The target is acyl carrier protein.

Target sequence: MAATQEEIVEGLAEIVNEIAGIPTEDVQLDKSFTDDLDVDSLSMVEVVVAAEERFDVKIPDEDVKNLKTVGDAADYILKHQA

Starting antibody Fv: VH: QVQLVQSGAEVKKPGASVKVSCKASGYTFTDYRMNWMRQAPGQGLEWMGWINNHNGRTTYADKFQGRVTFTLDTSISTAYMELSRLRSDDTAVYYCAREESEDFGHWLDYWGQGTLVTVSS VL: DVVMTQSPLSLPVTLGQPASISCRSSQSSDEEILRENLHWYLQKPGQSPQLLIYLLSNRFSGVPDRFSGSGSGTDFTLKISRVEAEDVGVYYCMQSFTQPYTFGQGTKLEIK

Predicted starting complex, target first:
Amino acid sequence: MAATQEEIVEGLAEIVNEIAGIPTEDVQLDKSFTDDLDVDSLSMVEVVVAAEERFDVKIPDEDVKNLKTVGDAADYILKHQA
Amino acid sequence: QVQLVQSGAEVKKPGASVKVSCKASGYTFTDYRMNWMRQAPGQGLEWMGWINNHNGRTTYADKFQGRVTFTLDTSISTAYMELSRLRSDDTAVYYCAREESEDFGHWLDYWGQGTLVTVSS
Amino acid sequence: DVVMTQSPLSLPVTLGQPASISCRSSQSSDEEILRENLHWYLQKPGQSPQLLIYLLSNRFSGVPDRFSGSGSGTDFTLKISRVEAEDVGVYYCMQSFTQPYTFGQGTKLEIK
């Protein structure tokens, strides 16, 4: 029923590729969205919105600031999925 | 002490190319993006793009796409900007600047001293 | 591209008096994650630009506390509570909400 960590990372990779053009193989747990993957601030908003929709979670702006790496985002989604 | 030291002034003819170097010290070169700006005499600042020193990824402002190339030599902590097919309106001071980041913020904290490139016949 | 519009473009000030420089962006940055990507630089005569204020309101290392920044939406302000002789130069705002990064036209501050 709930997505696994692997499924979440795969979904995030697809989202980042679609929005920012980053190869899906580059999207790994230890990579920073902005520093390693070069996702700009505006694109990061689009990534968050797409992740909320895809994984049926809410990510308040306050929490987005704490999601620096792909792993941070995956952990958040894993913890907060219904 | 973060320091960015650029190569010296250049005088070029129209149609030539110029390569400006930016040598970094006092920090881990590969942890940051290097940005390039220029400033024509008496004018404001214009962003040309950046290179990510970790992965080599580049972004060029549309105005310079196809004429500018950013490269790195990480063994000597040096970034390069090469501008080709020079025109007289490329006469400017060229700056490198380090991009710092925090959360989802990005800013240019340390700048090189500038390199004057004069393009004249 | 996001256009940054500064006013005034020329700012003569009497020493010891306050000064205020405005910067307006052509796009809204109402999202919390984005709204802080507005920075201020000073280019003193004959020098390269130097960072004054980053992320709206944070003073960079060594910048005196007479400098402060604020803003919301598309409207941003740099204030100098008491202008000193070393404050002479051209002030630029810069946005990094999205690429390309863009600068305002500059505000030349002079002592009259």
């Amino acid at each position: 029923m709930a997505a696994t960590q692997e499924e979440i990372v795969e979904g995030l990779a697809e989202i980042v590729n679609e929005i920012a053009g980053i190869p899906t193989e580059d999207v790994q747990l230890d990579k920073s969205f902005t520093d390693d993957l070069d996702v700009d601030s505006l694109s990061m908003v689009e990534v968050v919105v797409a992740a909320e929709e895809r994984f049926d979670v809410k990510i308040p702006d306050e929490d987005v600031k704490n999601l620096k790496t792909v792993g941070d985002a995956a952990d958040y989604i894993l913890k907060h999925q219904a | 002490q973060v320091q960015l030291v650029q190569s010296g002034a250049e005088v070029k003819k129209p149609g030539a190319s110029v390569k400006v170097s930016c040598k970094a010290s006092g920090y881990t070169f590969t942890d940051y993006r290097m940005n390039w700006m220029r400033q024509a005499p008496g004018q404001g600042l214009e962003w040309m793009g950046w290179i990510n020193n970790h992965n080599g990824r580049t972004t060029y402002a549309d105005k310079f796409q196809g004429r500018v190339t950013f490269t790195l030599d990480t063994s000597i902590s040096t970034a390069y900007m090469e501008l080709s097919r020079l025109r007289s309106d490329d006469t400017a001071v060229y700056y490198c600047a380090r991009e710092e980041s925090e959360d989802f913020g990005h800013w240019l904290d340390y700048w090189g001293q500038g390199t004057l490139v004069t393009v004249s016949s | 591209d996001v256009v940054m519009t500064q006013s005034p473009l020329s700012l003569p000030v009497t020493l010891g008096q306050p000064a205020s420089i405005s910067c307006r962006s052509s796009q809204s940055s109402d999202e919390e994650i984005l709204r802080e990507n507005l920075h201020w630089y000073l280019q003193k005569p004959g020098q390269s630009p130097q960072l004054l204020i980053y992320l709206l309101s944070n003073r960079f290392s060594g910048v005196p506390d007479r400098f402060s920044g604020s803003g919301s939406g598309t409207d941003f302000t740099l204030k100098i509570s008491r202008v000193e002789a070393e404050d002479v130069g051209v002030y630029y705002c810069m946005q990094s909400f999205t690429q390309p990064y863009t600068f305002g036209q500059g505000t030349k501050l002079e002592i009259k």

All structures and binding effects described here are inferred by computation rather than measured.

Trial 1 combines p.Phe104Tyr and p.His106Ile in CDR-H3 of the heavy chain (HC), and the result is a large predicted loss. Numbering is sequential along each chain, and residues without an HC or LC (light chain) label belong to the target. Before the mutations, HC Phe104 rests against Thr34, Met44, Val64 and Lys65 and hydrogen-bonds to Ser41 through its backbone, while HC His106 only grazes Thr34 and Ser41. The variant cannot be placed reliably on the target, and neither mutation can be singled out. The starting sequence remains the working design.

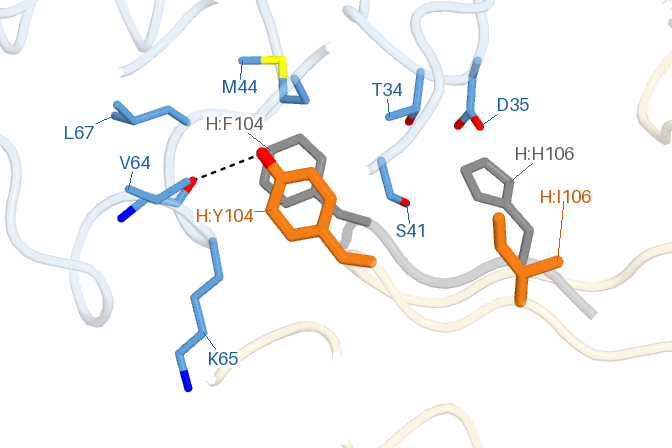
HC p.Phe104Tyr and p.His106Ile near Thr34, Ser41, Met44, Val64 and Lys65, with old side chains gray, new ones orange and target residues blue. Only one of the repeated predictions is pictured each time, with dashes for its possible hydrogen bonds; the description keeps to bonds found in a majority of the models.

Trial 2, HC p.His54Lys in CDR-H2, gives a predicted gain. The histidine makes only glancing contact with Asp36, whereas the lysine forms a salt bridge with it. Elsewhere, LC Thr98 loses its hydrogen bond to Asp40. A long, positively charged side chain suits a neighboring carboxylate, although the benefit could also come from removing the histidine. The mutation joins the working design.

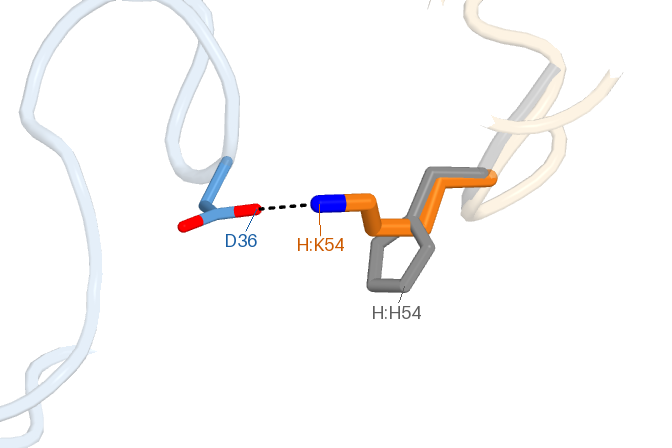
HC p.His54Lys beside target Asp36.

Trial 3 shortens a CDR-L3 side chain with LC p.Gln99Asn, for a predicted gain. The glutamine merely brushes Asp40, while the asparagine hydrogen-bonds to it through its backbone. LC Thr98 also recovers its bond to Asp40, though LC Glu36 loses a salt bridge with Lys65. Because the new bond uses the main chain, the shorter amide may help by letting the loop settle against Asp40. The mutation is carried forward.

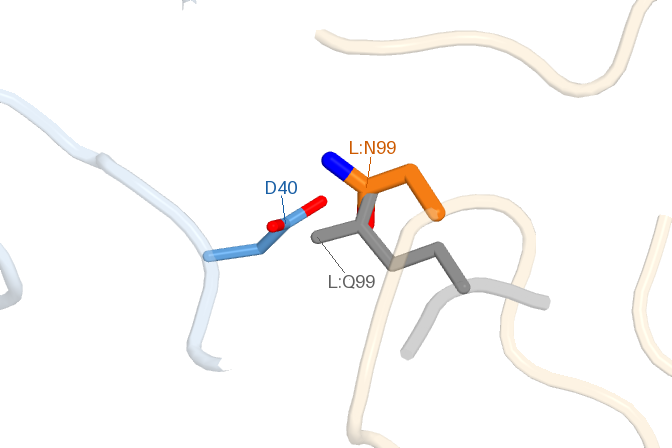
LC p.Gln99Asn beside target Asp40.

Trial 4 tests HC p.Phe104Tyr alone, and predicted binding is essentially unchanged. The tyrosine keeps the packing against Thr34 and Met44 and the backbone bond to Ser41. It adds a hydrogen bond to the Leu67 backbone but gives up packing against Lys65, while HC His106 gains a bond to Thr34. These changes may roughly cancel. Since tyrosine is tolerated here, the loss in trial 1 more likely reflects HC p.His106Ile or the combination. The working design keeps phenylalanine.

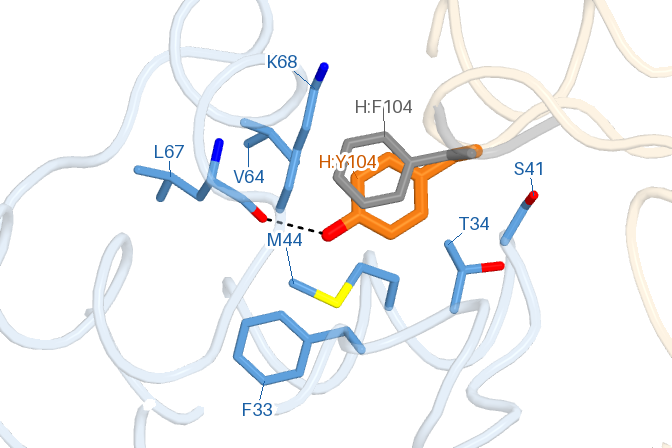
HC p.Phe104Tyr among target Thr34, Ser41, Met44 and Leu67.

Trial 5 pairs HC p.Arg57Gln in CDR-H2 with LC p.Asn37Thr in CDR-L1, producing a large predicted loss. HC Arg57 forms salt bridges with Asp26 and Asp38, bonds to the Asp36 backbone and lies against Ile22 and Asp38. LC Asn37 hydrogen-bonds to Ser41. No dependable model of the new complex emerges. Glutamine lacks the charge for salt bridges and threonine has less reach than asparagine, so either could contribute. Neither is kept.

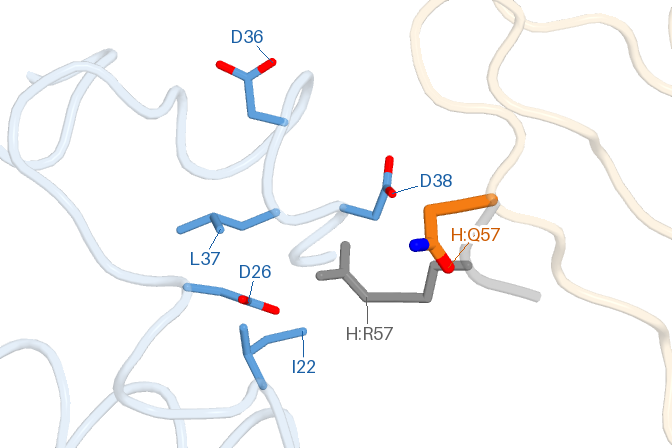
HC p.Arg57Gln with target Ile22, Asp26, Asp36 and Asp38.

In trial 6, HC p.Trp50Lys in CDR-H2 brings a predicted loss. The tryptophan ring lies against Asp38, but the lysine finds no lasting partner. The hydrogen bonds from HC Asn55 to Asp38 and HC Ser101 to Asp35 disappear, although HC Arg33 gains one to the Asp35 backbone. The broad, rigid ring probably supports the surrounding polar contacts in a way that a flexible cation cannot, even beside an acid. Tryptophan stays.

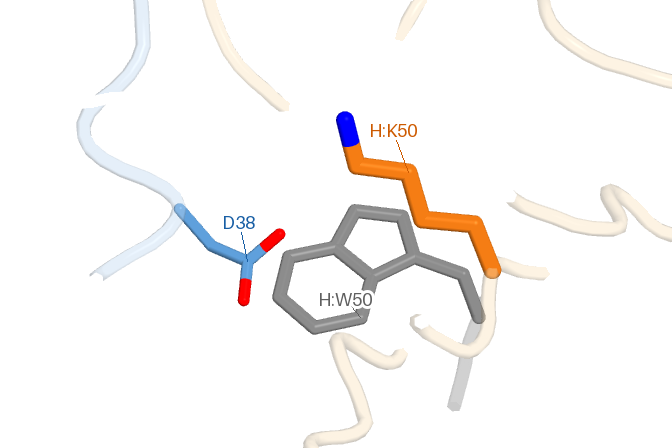
HC p.Trp50Lys beside target Asp38.

Trial 7 introduces HC p.Asn52Val, also in CDR-H2, and the predicted loss is large. The asparagine hydrogen-bonds to the Asp35 backbone and to Asp38, against which it also packs. With valine, the binding geometry becomes uncertain. Its branched hydrocarbon side chain can make neither bond, which suggests that this site needs a polar group as well as a compact shape. The working design is unchanged.

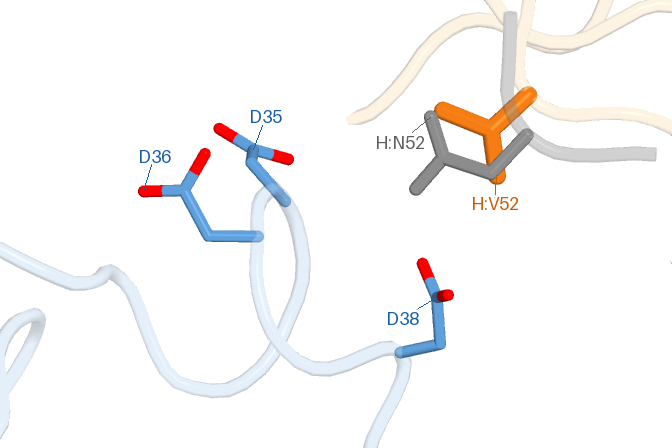
HC p.Asn52Val with target Asp35, Asp36 and Asp38.

Trial 8 combines HC p.Asn52Asp with LC p.Ile33Arg in CDR-L1. A large predicted loss follows. HC Asp52 still sits against Asp38, but it loses both hydrogen bonds and puts one negative charge beside another. LC Ile33 packs against Val64, whereas the arginine only skims Val45, Val64 and Lys65. Charge repulsion and poorer hydrophobic packing are both plausible causes, and both mutations are discarded.

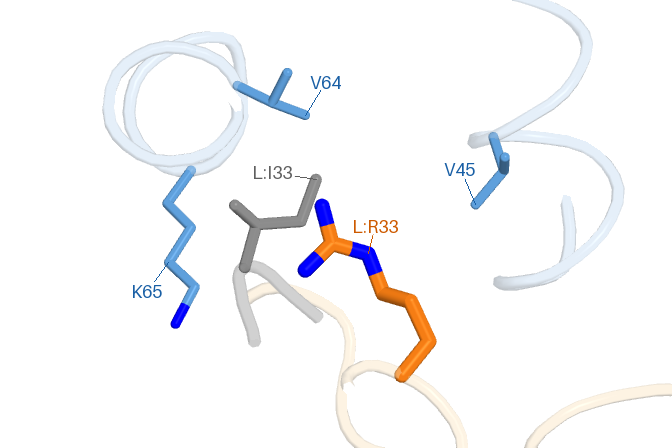
LC p.Ile33Arg near target Val45, Val64 and Lys65, with the old binder superimposed on the new pose.

Trial 9, HC p.Asn52Gln with HC p.Ser101Arg in CDR-H3, yields a large predicted loss. HC Arg101 replaces the serine's hydrogen bond to Asp35 with packing and a salt bridge. HC Gln52, however, keeps only faint contact with Asp35 and Asp38. HC Asn55 loses its bonds to Asp38 and the Asp36 backbone, and HC Arg57 no longer packs against Ile22. One extra methylene may be enough to disturb the CDR-H2 network, though the new arginine could share responsibility. The pair is set aside.

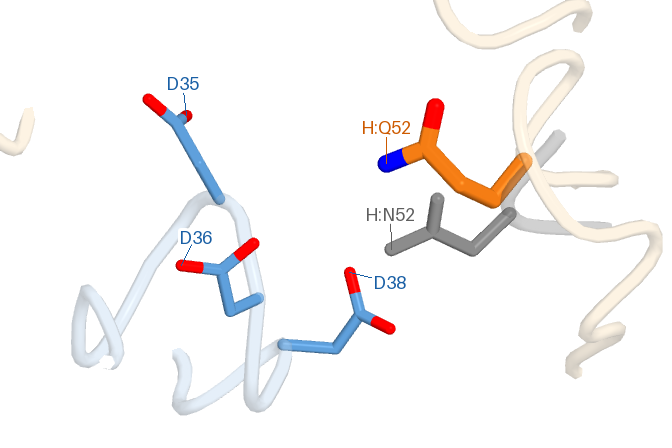
HC p.Asn52Gln with target Asp35, Asp36 and Asp38.

Trial 10 places two leucines in CDR-L1, LC p.Ser29Leu and p.Glu36Leu, and produces a predicted gain. Neither position contacts the target consistently before or after the change, but nearby LC Glu32 acquires a backbone hydrogen bond to Asp61. Direct contacts at the mutated sites therefore do not explain the result. A shift in loop shape, or less negative charge facing an acidic target, might. Both mutations enter the working design.

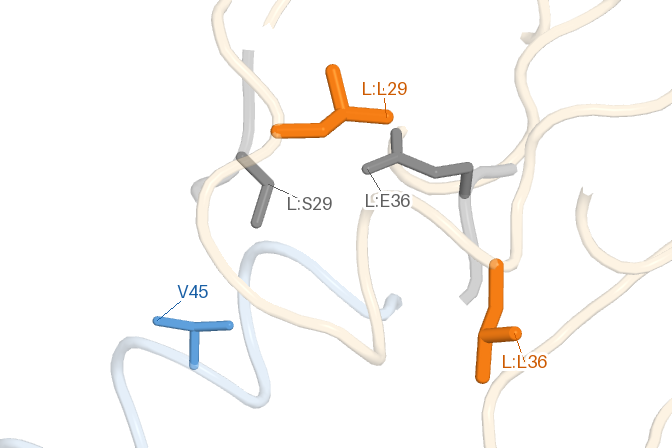
LC p.Ser29Leu and p.Glu36Leu, shown with target Val45.

Trial 11 introduces HC p.Ser101Tyr and, in CDR-L3, LC p.Thr98Tyr, at a large predicted loss. HC Ser101 hydrogen-bonds to Asp35, while LC Thr98 bonds to Asp40 and rests against Leu42. The variant has no well-defined position on the target. Tyrosine retains a hydroxyl but holds it much farther from the backbone, so crowding or misplaced bonding groups at either site could be responsible. The smaller residues stay.

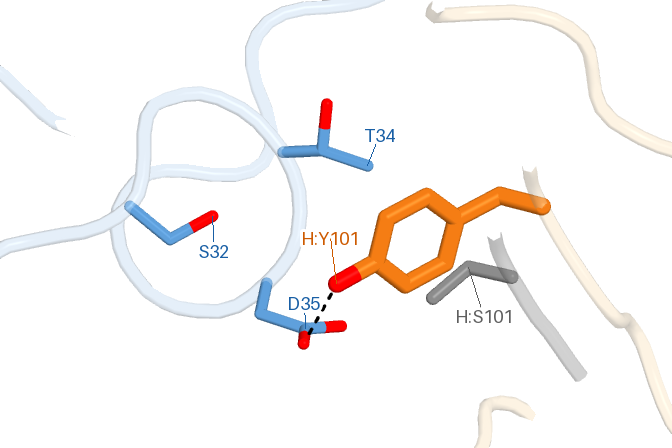
HC p.Ser101Tyr near target Ser32, Thr34 and Asp35.

In trial 12, the adjacent mutations LC p.Thr98Arg and p.Asn99Tyr cause a large predicted loss. The arginine keeps the packing against Leu42 but loses the threonine's bond to Asp40, with no salt bridge in its place. The tyrosine packs against Asp40, which the asparagine now only brushes, and LC Phe97 loses a backbone-to-backbone bond with Ser41. Together, the bulkier residues seem to disrupt the close hydrogen bonding of CDR-L3. Neither is retained.

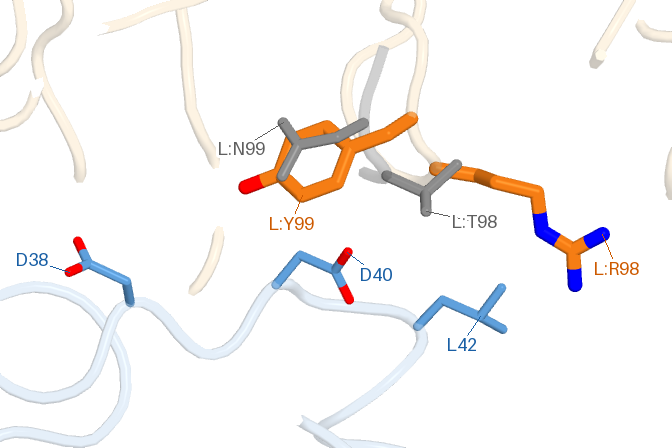
LC p.Thr98Arg and p.Asn99Tyr with target Asp38, Asp40 and Leu42.

Trial 13 joins HC p.Arg57Lys to HC p.Phe104Gly, and the outcome is a large predicted loss. Despite its charge, lysine reproduces neither the arginine's salt bridges with Asp26 and Asp38 nor its bond to the Asp36 backbone. Glycine preserves the backbone bond to Ser41 but removes the ring's packing against Thr34, Met44, Lys65 and Leu67. Asp38 also loses packing from HC Asn52 and a bond from HC Asn55. With both a polar network and a packed surface disturbed, the cost cannot be apportioned. The working design stands.

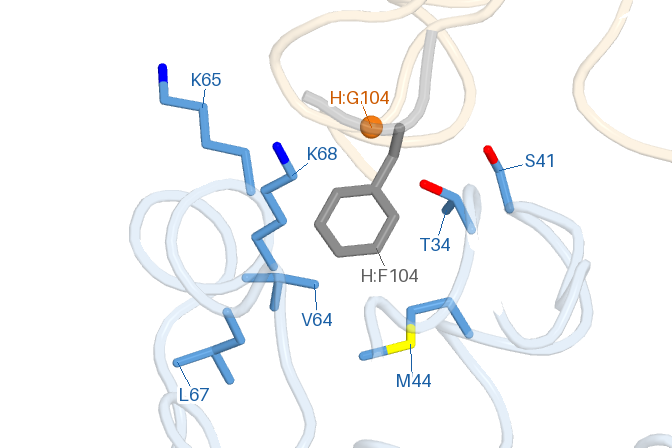
HC p.Phe104Gly among target Thr34, Ser41, Met44, Lys65 and Leu67.

Trial 14, HC p.Lys54Asn, leaves predicted binding about level. The salt bridge with Asp36 disappears, and the asparagine makes no persistent contact. The bridge thus appears dispensable, and the predicted gain in trial 2 may owe more to replacing histidine than to adding charge. Lysine remains in the working design.

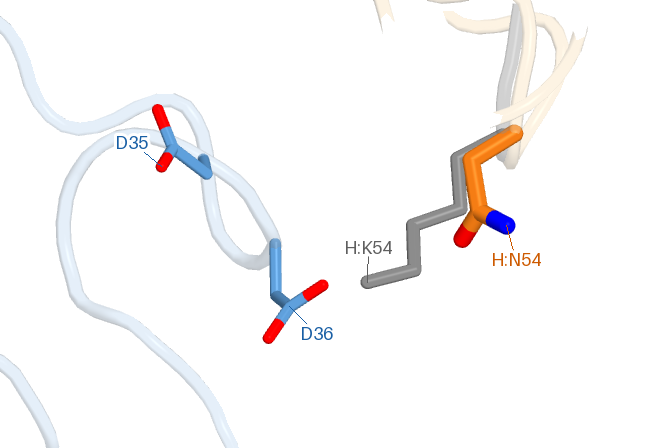
HC p.Lys54Asn near target Asp35 and Asp36.

Trial 15 couples HC p.Met34Ile in CDR-H1 with HC p.Phe104Tyr, giving a predicted gain. Neither HC Met34 nor its replacement steadily contacts the target. The tyrosine keeps the packing against Thr34, Met44 and Lys65 and the backbone bond to Ser41. It also reaches Phe33 and exchanges packing against Leu67 for a hydrogen bond to that residue's backbone. HC Asp103 and LC Glu32 now lie against Lys65 as well. Because tyrosine alone is neutral in trial 4, the benefit may come from HC Ile34, or from tyrosine acting with it or with the LC leucines. Both mutations are adopted.

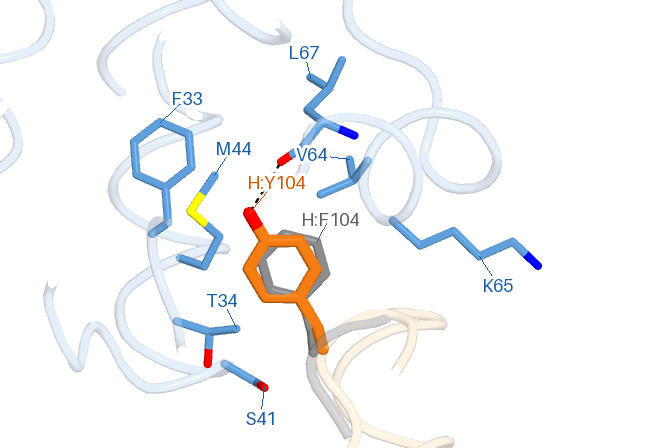
HC p.Phe104Tyr among target Phe33, Thr34, Met44, Lys65 and Leu67.

Trial 16 pairs HC p.Arg33Tyr in CDR-H1 with LC p.Asn99Arg and incurs a large predicted loss. The tyrosine retains a bond to the Thr34 backbone, packs against Asp35 and Asp38 and hydrogen-bonds to Asp38, but the salt bridge with Asp38 is gone. LC Arg99 turns a marginal contact with Asp40 into a salt bridge and bonds to the Asp38 backbone. Although some packing is added elsewhere, Asp38 loses its packing with HC Trp50 and HC Asn52 and its bond to HC Asn55. The new contacts apparently fail to compensate for the altered surroundings of Asp38, though neither mutation is tested alone. Both are dropped.

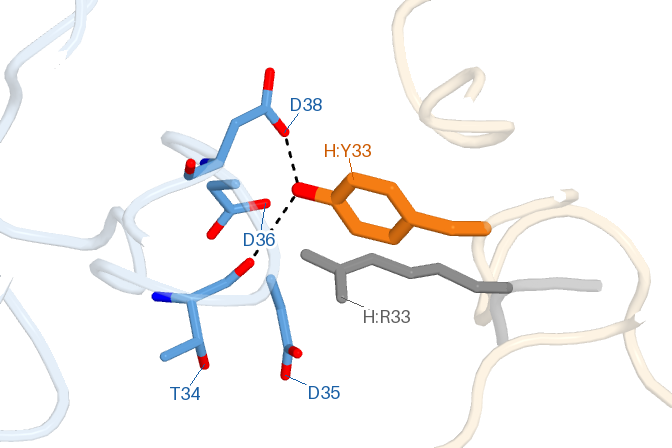
HC p.Arg33Tyr with target Thr34, Asp35, Asp36 and Asp38.

The best design in the series is the working design from trial 15, which shows a large predicted gain over the start and has a confidently modelled interface. It carries HC p.Met34Ile, p.His54Lys and p.Phe104Tyr, together with LC p.Ser29Leu, p.Glu36Leu and p.Gln99Asn.

Final design: VH: QVQLVQSGAEVKKPGASVKVSCKASGYTFTDYRINWMRQAPGQGLEWMGWINNKNGRTTYADKFQGRVTFTLDTSISTAYMELSRLRSDDTAVYYCAREESEDYGHWLDYWGQGTLVTVSS VL: DVVMTQSPLSLPVTLGQPASISCRSSQSLDEEILRLNLHWYLQKPGQSPQLLIYLLSNRFSGVPDRFSGSGSGTDFTLKISRVEAEDVGVYYCMQSFTNPYTFGQGTKLEIK

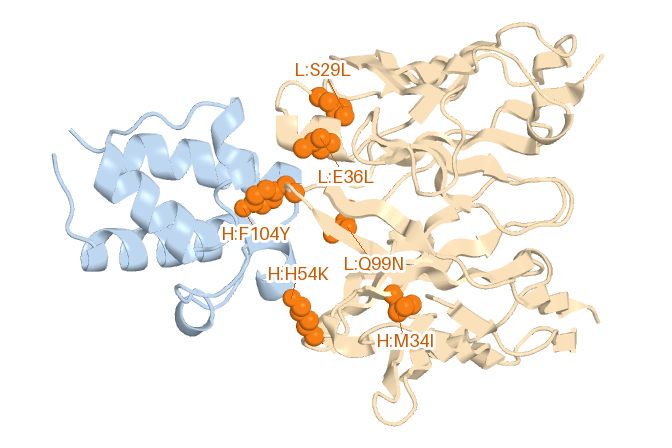
The whole final complex, with the target pale blue, the binder pale orange and side chains that differ from the start as orange spheres.

Against this target, the predictions favor a precisely shaped set of partners for the acidic stretch of Asp35, Asp36 and Asp38. HC Arg33 and HC Arg57 supply positive charge, HC Asn52 and HC Asn55 supply short amides, HC Ser101 adds a small hydroxyl, and HC Trp50 provides a supporting ring. The evidence is most direct for HC Trp50 and HC Asn52, where single mutations bring predicted losses. HC position 54 accepts lysine or asparagine.

The predictions also favor an aromatic ring at HC position 104 against Thr34, Met44 and Lys65, with HC His106 retained nearby. In the best model, hydrophobic LC Ile33 and LC Leu34 cover the patch formed by Leu42, Met44, Val45 and Val64. LC Asn37, LC Thr98 and the backbone of LC Phe97 hydrogen-bond along Asp40 to Leu42, and a compact asparagine is preferred at LC position 99. Loop positions without direct contacts are worth varying, since they feature in predicted gains.

The changes to avoid, mostly judged from paired mutations, are a negative charge beside Asp38, replacement of the arginines around it, removal of the ring at HC position 104, and bulky residues where small polar ones already bond. Positive charge alone is no guarantee on this acidic surface: the variants that add a salt bridge while disturbing the network around Asp38 are predicted to bind much less well.